Side-chain edits in a minibinder against an Elstera cyanobacteriorum protein

A binder at this site had to cover nonpolar side chains spread over strands, helices and loops while also accommodating the polar groups among them, which are costly to bury without a partner. The target was the pyridoxamine 5'-phosphate oxidase putative domain-containing protein of Elstera cyanobacteriorum, and the starting design was a 63-residue minibinder with three helices.

Target sequence: MAAQVYPSPDLARFLEGPITAVLAVAGPGGIPVITRGIACQWRGDEVGIFLNGLDRTMIDPVPPLGASVAGVMCRPTSLQTYQIKGRFLGLRDADAGEQHWLLGAVERMVVEFQKVDYPEPQSRAYLGYDPALLTVFRYRPEAIFDQTPGPQAGRQIAGAA

Starting binder sequence: VVTLDEVGKEALRQLFKFLFDILTKKILKLFAKQAGFDDVDDDDFDSEELIEKMLEYYDGLAN

Predicted starting complex, target first:
């Protein structure tokens, strides 16, 4: 009977802005499997992380539904950081609206990287993807932690302990 | 069996590696200084040691 977690409007806006996204998901034998995402959206009761083709292959074999997930999202210019824990809901192809949205998200992230002295060519290589292989990693949040460095670091801001 | 805390710790480790390996050392140093680590101003610091110290710090504060 775990209660579902919904984002504040501020958190939802933070996630749709420029962020780095790293995922860990419990794999076979409980060993974490790691990938990263290009961008993130929280819509309703699920978080979607956009994976390019290579990112997608990093989680093969596909984890079972319900596997424990931790996503860590950090904005490089502010160091604002959240960890969002939850349960895996599966993979799907990105839809047309998501494909369109991601074009803008990439441009905003290139600008963010430049602000921390990461050059544009390297940023575009990091954020690059083949639209035909763009995948959405879906999970249902169960807890949110503020991991921004400072005196409030590690504080749980949503969900059951 | 990996608990949620272990999965979360691993996600943080990969963030710190990304900040060091892909972005400049400057961002990892700034993150660490904001968390209270003063010995990161030296360009000769051991990044793997710093990452482990950061993980221990967060492990002590968050689940």
């Amino acid at each position: 009977m775990a209660a579902q977690v919904y984002p504040s409007p501020d958190l939802a806006r933070f996630l749709e802005g420029p962020i780095t996204a790293v995922l860990a998901v419990a794999g076979p034998g409980g060993i974490p499997v790691i990938t990263r995402g290009i961008a993130c959206q929280w819509r309703g009761d699920e978080v979607g992380i956009f994976l390019n083709g290579l990112d997608r292959t990093m989680i093969d074999p596909v984890p079972p539904l319900g596997a424990s997930v931790a996503g860590v999202m950090c904005r490089p210019t502010s160091l604002q950081t959240y960890q969002i824990k939850g349960r895996f809901l599966g993979l799907r192809d990105a839809d047309a609206g998501e494909q369109h949205w991601l074009l803008g998200a990439v441009e905003r992230m290139v600008v963010e990287f430049q602000k921390v002295d990461y050059p544009e060519p390297q940023s575009r290589a990091y954020l690059g993807y083949d639209p035909a292989l763009l995948t959405v990693f879906r999970y249902r949040p169960e807890a949110i932690f503020d991991q921004t460095p400072g005196p409030q670091a590690g504080r749980q801001i949503a969900g059951a302990a | 069996v990996v608990t949620l805390d272990e999965v979360g710790k691993e996600a943080l480790r990969q963030l710190f590696k990304f900040l060091f390996d892909i972005l400049t050392k400057k961002i990892l140093k700034l993150f660490a200084k904001q968390a209270g680590f003063d010995d990161v101003d030296d360009d000769d610091f051991d990044s793997e040691e710093l990452i482990e110290k950061m993980l221990e710090y967060y492990d002590g504060l968050a689940n």

All structures and binding effects were computed, not measured. Each round applied one or more edits to the template, meaning the best binder up to that point.

In round 1, Ala62→Ser in the binder's C-terminal tail left computed binding about the same. The starting design had no reliably predicted placement on the target, and the new serine found no lasting partner for its hydroxyl group.

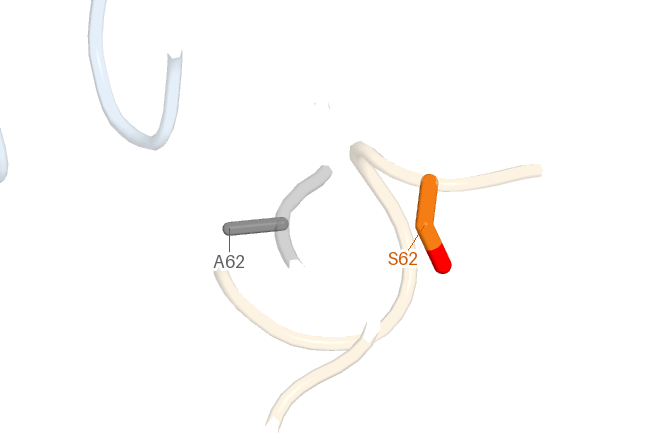
Ala62→Ser with the old binder overlaid on the new pose, the old side chain in gray and the new in orange; target residues, blue in other close-ups, are too distant to appear. In every panel, a dashed line is a polar contact in that particular model; the description keeps to bonds found in a majority of the models.

Round 2 introduced Glu10→Met in the first helix, with no appreciable change in computed binding. Exchanging a negative charge for a flexible nonpolar side chain left the binder's placement uncertain.

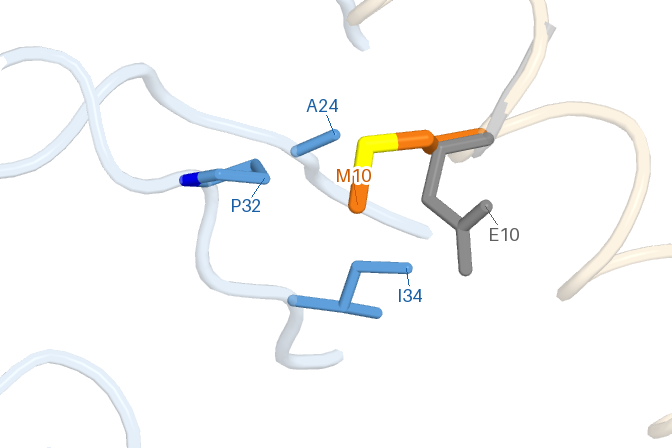
Glu10→Met beside target Ala24, Pro32 and Ile34.

Round 3 combined Ala11→Phe/Phe18→Ser/Tyr57→Asn, and computed binding went down. The first helix gained one aromatic ring and lost another, and the third helix lost one. Neither design docked convincingly, so contacts could not explain the decline.

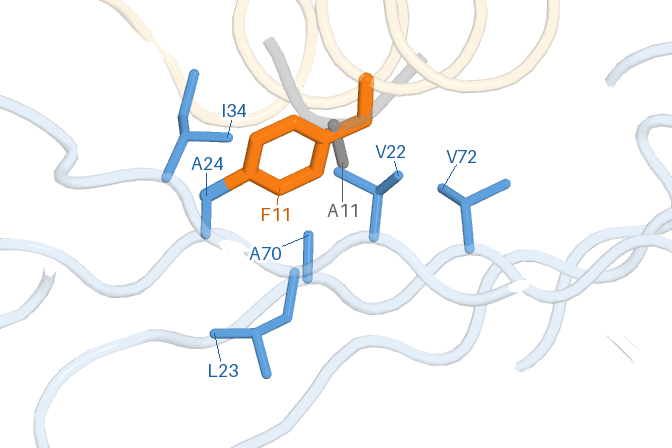
Ala11→Phe among target residues including Val22, Ile34, Ala70 and Val72.

With Gly8→Glu in round 4, computed binding held level. The glutamate, on the first helix, lay against target Ala70 and formed a salt bridge with target Lys85. This plausible charge pair brought no net gain and was not retained.

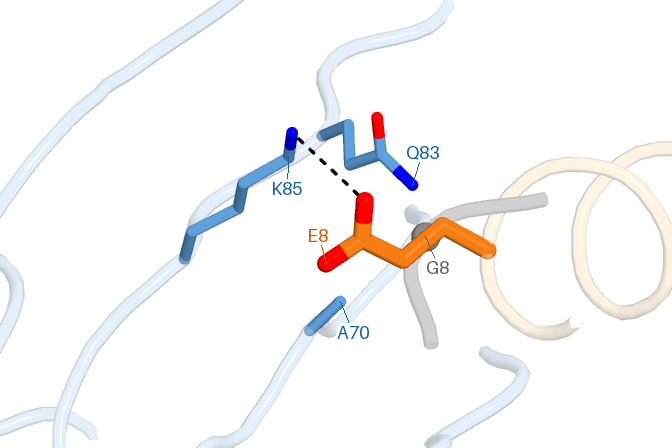
Gly8→Glu with target Ala70, Gln83 and Lys85.

Leu4→Ile, near the start of the first helix, made little difference to computed binding in round 5. The edit only moved a branch within a nonpolar side chain, and the binding mode remained unresolved.

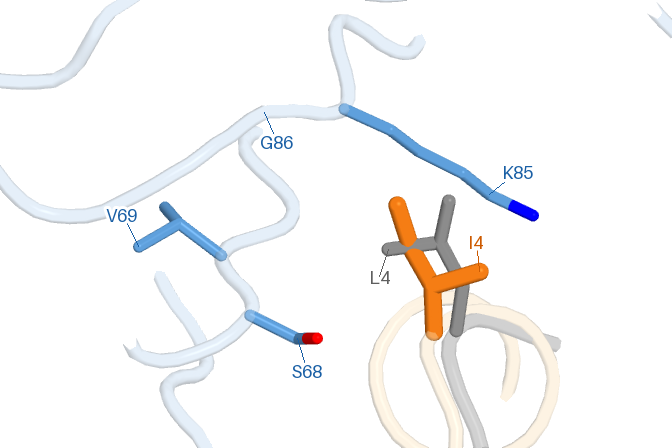
Leu4→Ile near target Ser68, Val69, Lys85 and Gly86.

Round 6 combined Val7→Asp/Ala11→Tyr/Phe31→Val and lowered computed binding. The edits added charge and bulk to the first helix and removed a ring from the second. Without a dependable pose, the loss could not be traced to any one of them.

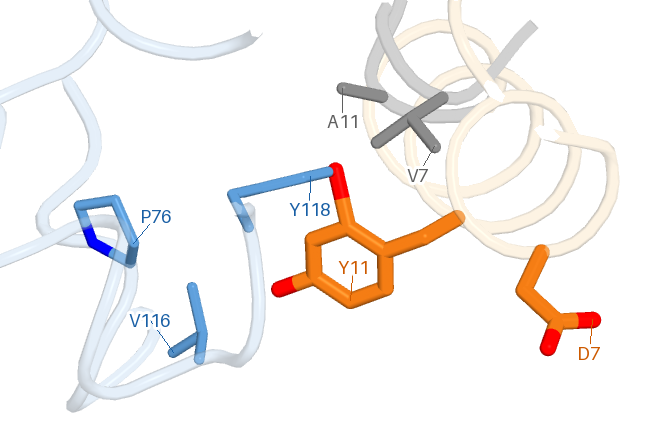
Val7→Asp/Ala11→Tyr with target Pro76, Val116 and Tyr118, the old binder overlaid on the new pose.

After Phe18→Trp/Gln34→Phe/Asn63→Val in round 7, computed binding was essentially unchanged. Extra nonpolar surface on the first helix, second helix and tail did not settle the binder's position, and the starting design remained the template.

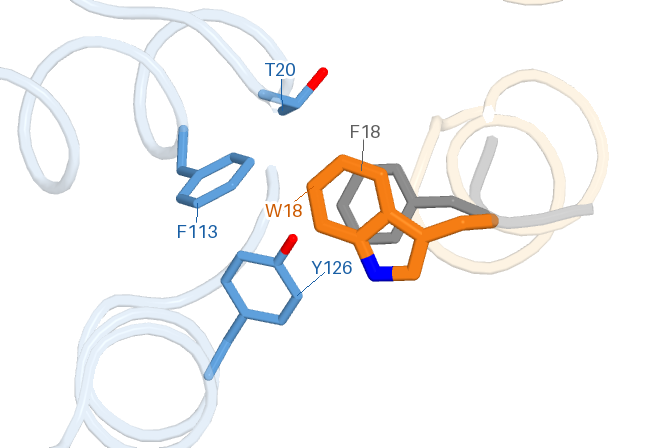
Phe18→Trp with target Thr20, Phe113 and Tyr126.

In round 8, Leu12→Asn in the first helix raised computed binding, and the variant became the template. The binder now had a discernible pose, with the asparagine just brushing target Val72, Thr81, Gln83 and Gln147. A small amide probably suited this largely polar patch better than leucine, which cannot form side-chain hydrogen bonds.

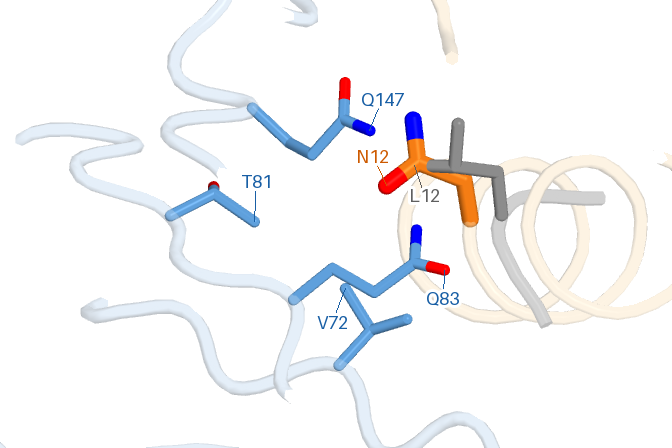
Leu12→Asn amid target Val72, Thr81, Gln83 and Gln147.

Round 9 made the loop edit Phe37→Leu; computed binding went up, and the edit was kept. Neither side chain had a persistent target contact, suggesting an indirect effect on how the binder sat. Binder Asn12 gained a hydrogen bond to target Gln83, while binder Ala11 and Phe31 settled against target Ala70 and Ser78, respectively. In exchange, binder Leu15 left target Met73, and binder Phe16 and Tyr58 left target Pro149.

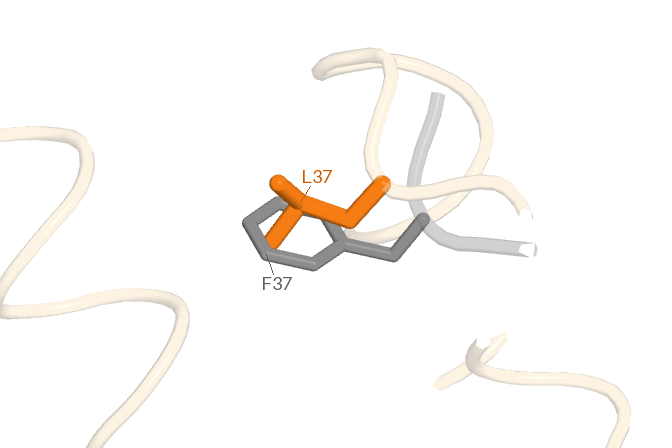
Phe37→Leu with the old binder overlaid on the new pose and no target residue near enough to draw.

Leu15→Thr, in the first helix, brought computed binding down in round 10. The leucine had nestled among target Thr20, Ala21, Val22, Val72 and Cys74, whereas threonine reached only Val72. The shorter, more polar side chain apparently underfilled this mostly nonpolar strand surface, and a new contact between binder Val7 and target Pro32 did not compensate.

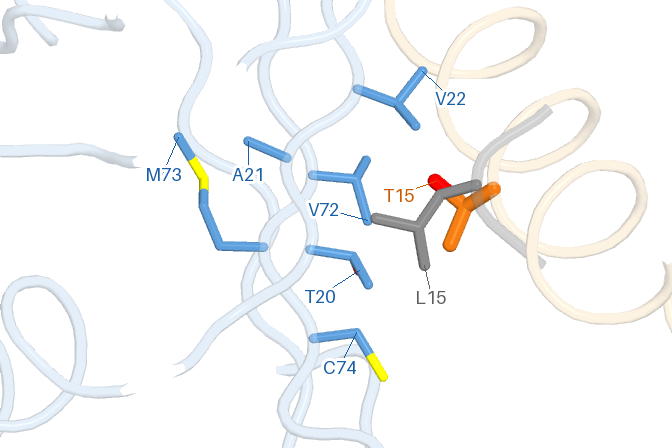
Leu15→Thr against target residues including Thr20, Val22, Val72 and Cys74.

Round 11 placed Leu23→Glu in the loop after the first helix, and computed binding fell. Leucine had rested on target Val116, but glutamate held no stable contact, plausibly because a carboxylate is poorly matched to valine. Binder Leu19, Phe20 and Phe31 also lost their respective contacts with target Pro76, Leu79 and Ser78. Gains elsewhere, including a hydrogen bond from binder Thr24 to the target Val116 backbone, were insufficient.

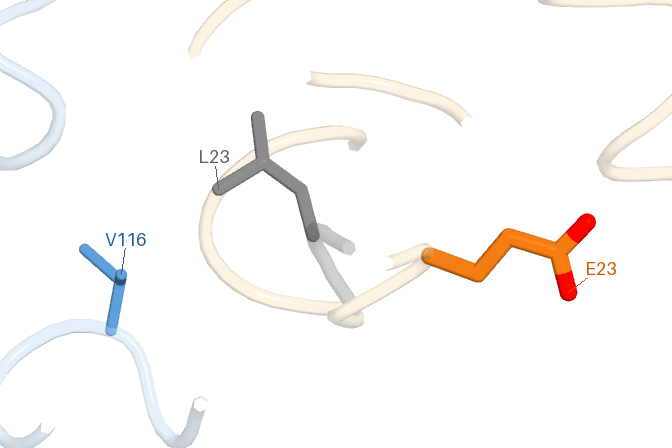
Leu23→Glu next to target Val116.

With Glu10→Asp/Phe18→Ser/Met54→Gln in round 12, computed binding dropped sharply, and the binder could no longer be placed reliably. In the template, Glu10 had lain on target Ile34, Phe18 had met target Phe113 and Tyr126, and Met54 in the third helix had only grazed target Pro149. Loss of the aromatic packing was a likely contributor, although no variant isolated it.

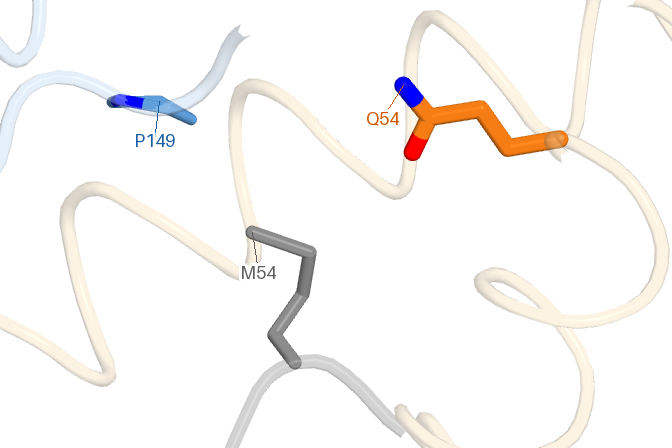
Met54→Gln near target Pro149, with the variant overlaid on the template's pose.

Asn12→Phe sent computed binding steeply down in round 13. The ring pressed against target Val72 and Gln147 but gave up the asparagine's hydrogen bond to target Gln83. The backbone of binder Gly8 also lost its bond to that glutamine, and binder Leu15 and Phe20 parted from target Thr20 and Leu79, respectively. Together with round 8, this suggested that position 12 needed a compact polar group more than nonpolar bulk.

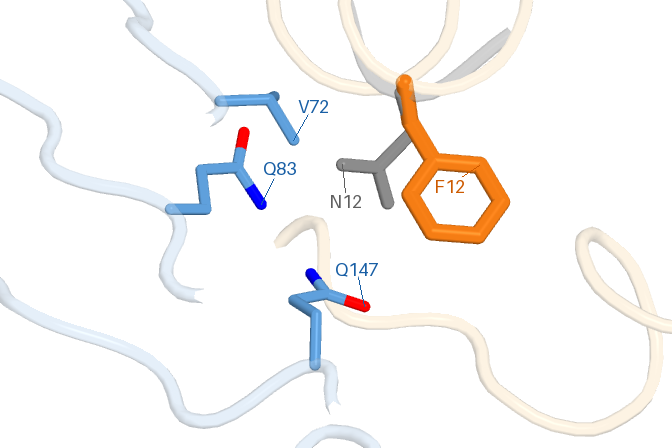
Asn12→Phe with target Val72, Gln83 and Gln147.

Round 14 introduced Ala62→Pro in the tail, which increased computed binding and gave a new template. Alanine had made no consistent contact, whereas proline lay against target Gly154 and formed a backbone hydrogen bond to target Gln147. Binder Asn12 also gained a bond to that glutamine. Proline's restricted backbone may have steadied the tail in a way serine could not, though serine was tested on an earlier template.

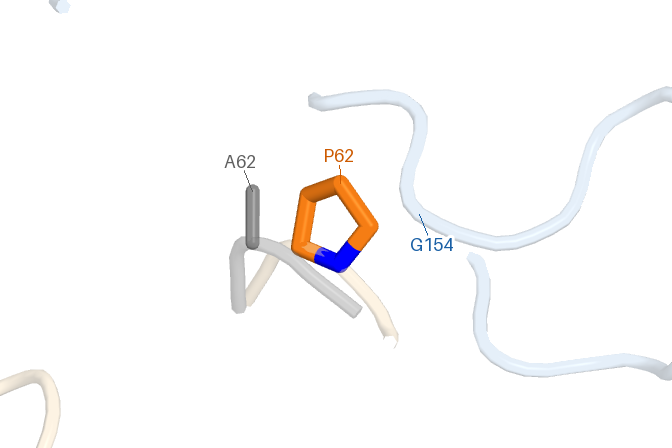
Ala62→Pro beside target Gly154.

Following Val1→His/Thr24→Asn/Ser47→His in round 15, computed binding went up, and all three edits were carried forward. At the N-terminus, histidine lightly touched target Gly29 and Gly30, where valine had lacked a regular partner. Binder Asn24, in a loop, skimmed target Asp117 as threonine had, and position 47 in the third helix stayed out of the interface. These faint contacts did not explain the gain.

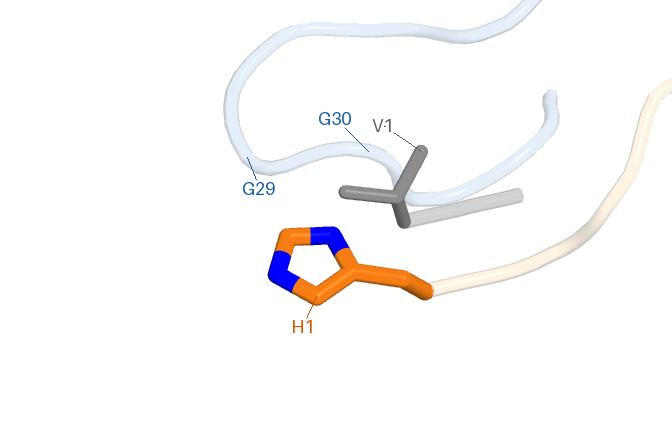
Val1→His near target Gly29 and Gly30.

Round 16 combined Gln14→Glu/Phe31→Trp/Ala35→Val, and computed binding went down by a large margin. On the first helix, Glu14 kept the contact with target Ile34 and added target Val22. On the second, Trp31 retained target Ser78 and Leu79 and reached target Pro149, which binder Val35 also met more fully than alanine had. However, binder Gln34 lost its hydrogen bond to that proline's backbone, binder Tyr57 lost its packing there, and binder Phe20 left target Leu79. Crowding around the proline was one possible cause, but it could not be separated from the added charge.

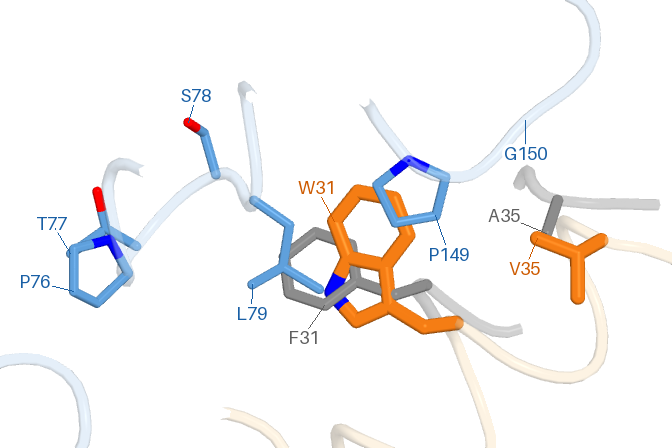
Phe31→Trp/Ala35→Val with target residues including Ser78, Leu79, Pro149 and Gly150.

In round 17, Leu23→Tyr left computed binding about where it was, and the template stood. Tyrosine preserved the contact with target Val116, reached target Pro76 and Leu79, and hydrogen-bonded to the Pro76 backbone. Binder Gln34 also gained a backbone-to-backbone bond with target Gly150. Given the glutamate result, covering the target valine seemed to matter more than adding contacts around it.

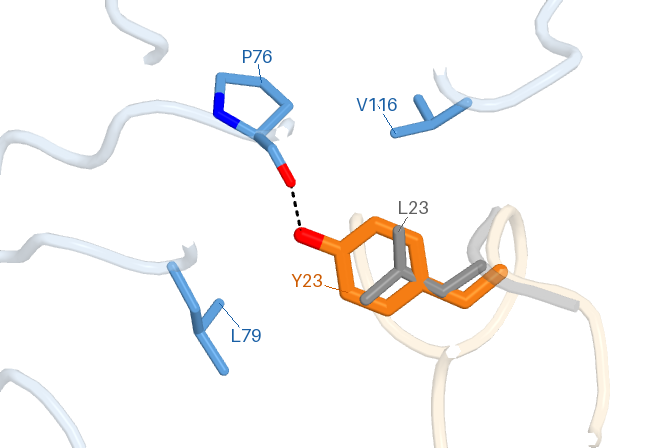
Leu23→Tyr with target Pro76, Leu79 and Val116.

The best design was therefore the round 15 template, carrying Val1→His/Leu12→Asn/Thr24→Asn/Phe37→Leu/Ser47→His/Ala62→Pro. Its computed binding was far above that of the start, and its interface was predicted with confidence.

Final binder sequence: HVTLDEVGKEANRQLFKFLFDILNKKILKLFAKQAGLDDVDDDDFDHEELIEKMLEYYDGLPN

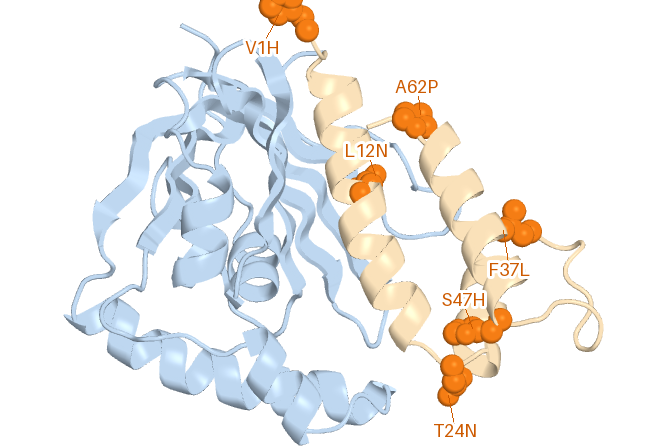
The whole final complex, with the target in pale blue, the binder in pale orange and side chains that differ from the start as orange spheres.

Overall, the predictions favored a binder whose first helix carried most of the interface. Its nonpolar contacts included Leu15 on the target strands around Val22 and Val72, and aromatic Phe18 with Ile22 against target Phe113 and Tyr118. Just beyond the helix, leucine or tyrosine at position 23 covered target Val116. On the polar side, binder Asn12 bridged target Gln83 and Gln147, and binder Asp5 paired with target Lys85. Binder Phe31 lay on target Ser78 and Leu79, while binder Gln34, Tyr57, Tyr58 and a tail containing Pro62 held the target loop from Gln147 to Gly154. The predictions disfavored nonpolar bulk at binder position 12, a short polar residue at 15 and a negative charge at 23. Less certainly, because the edits came in groups, they also argued against removing the ring at 18 or enlarging 31 and 35 together.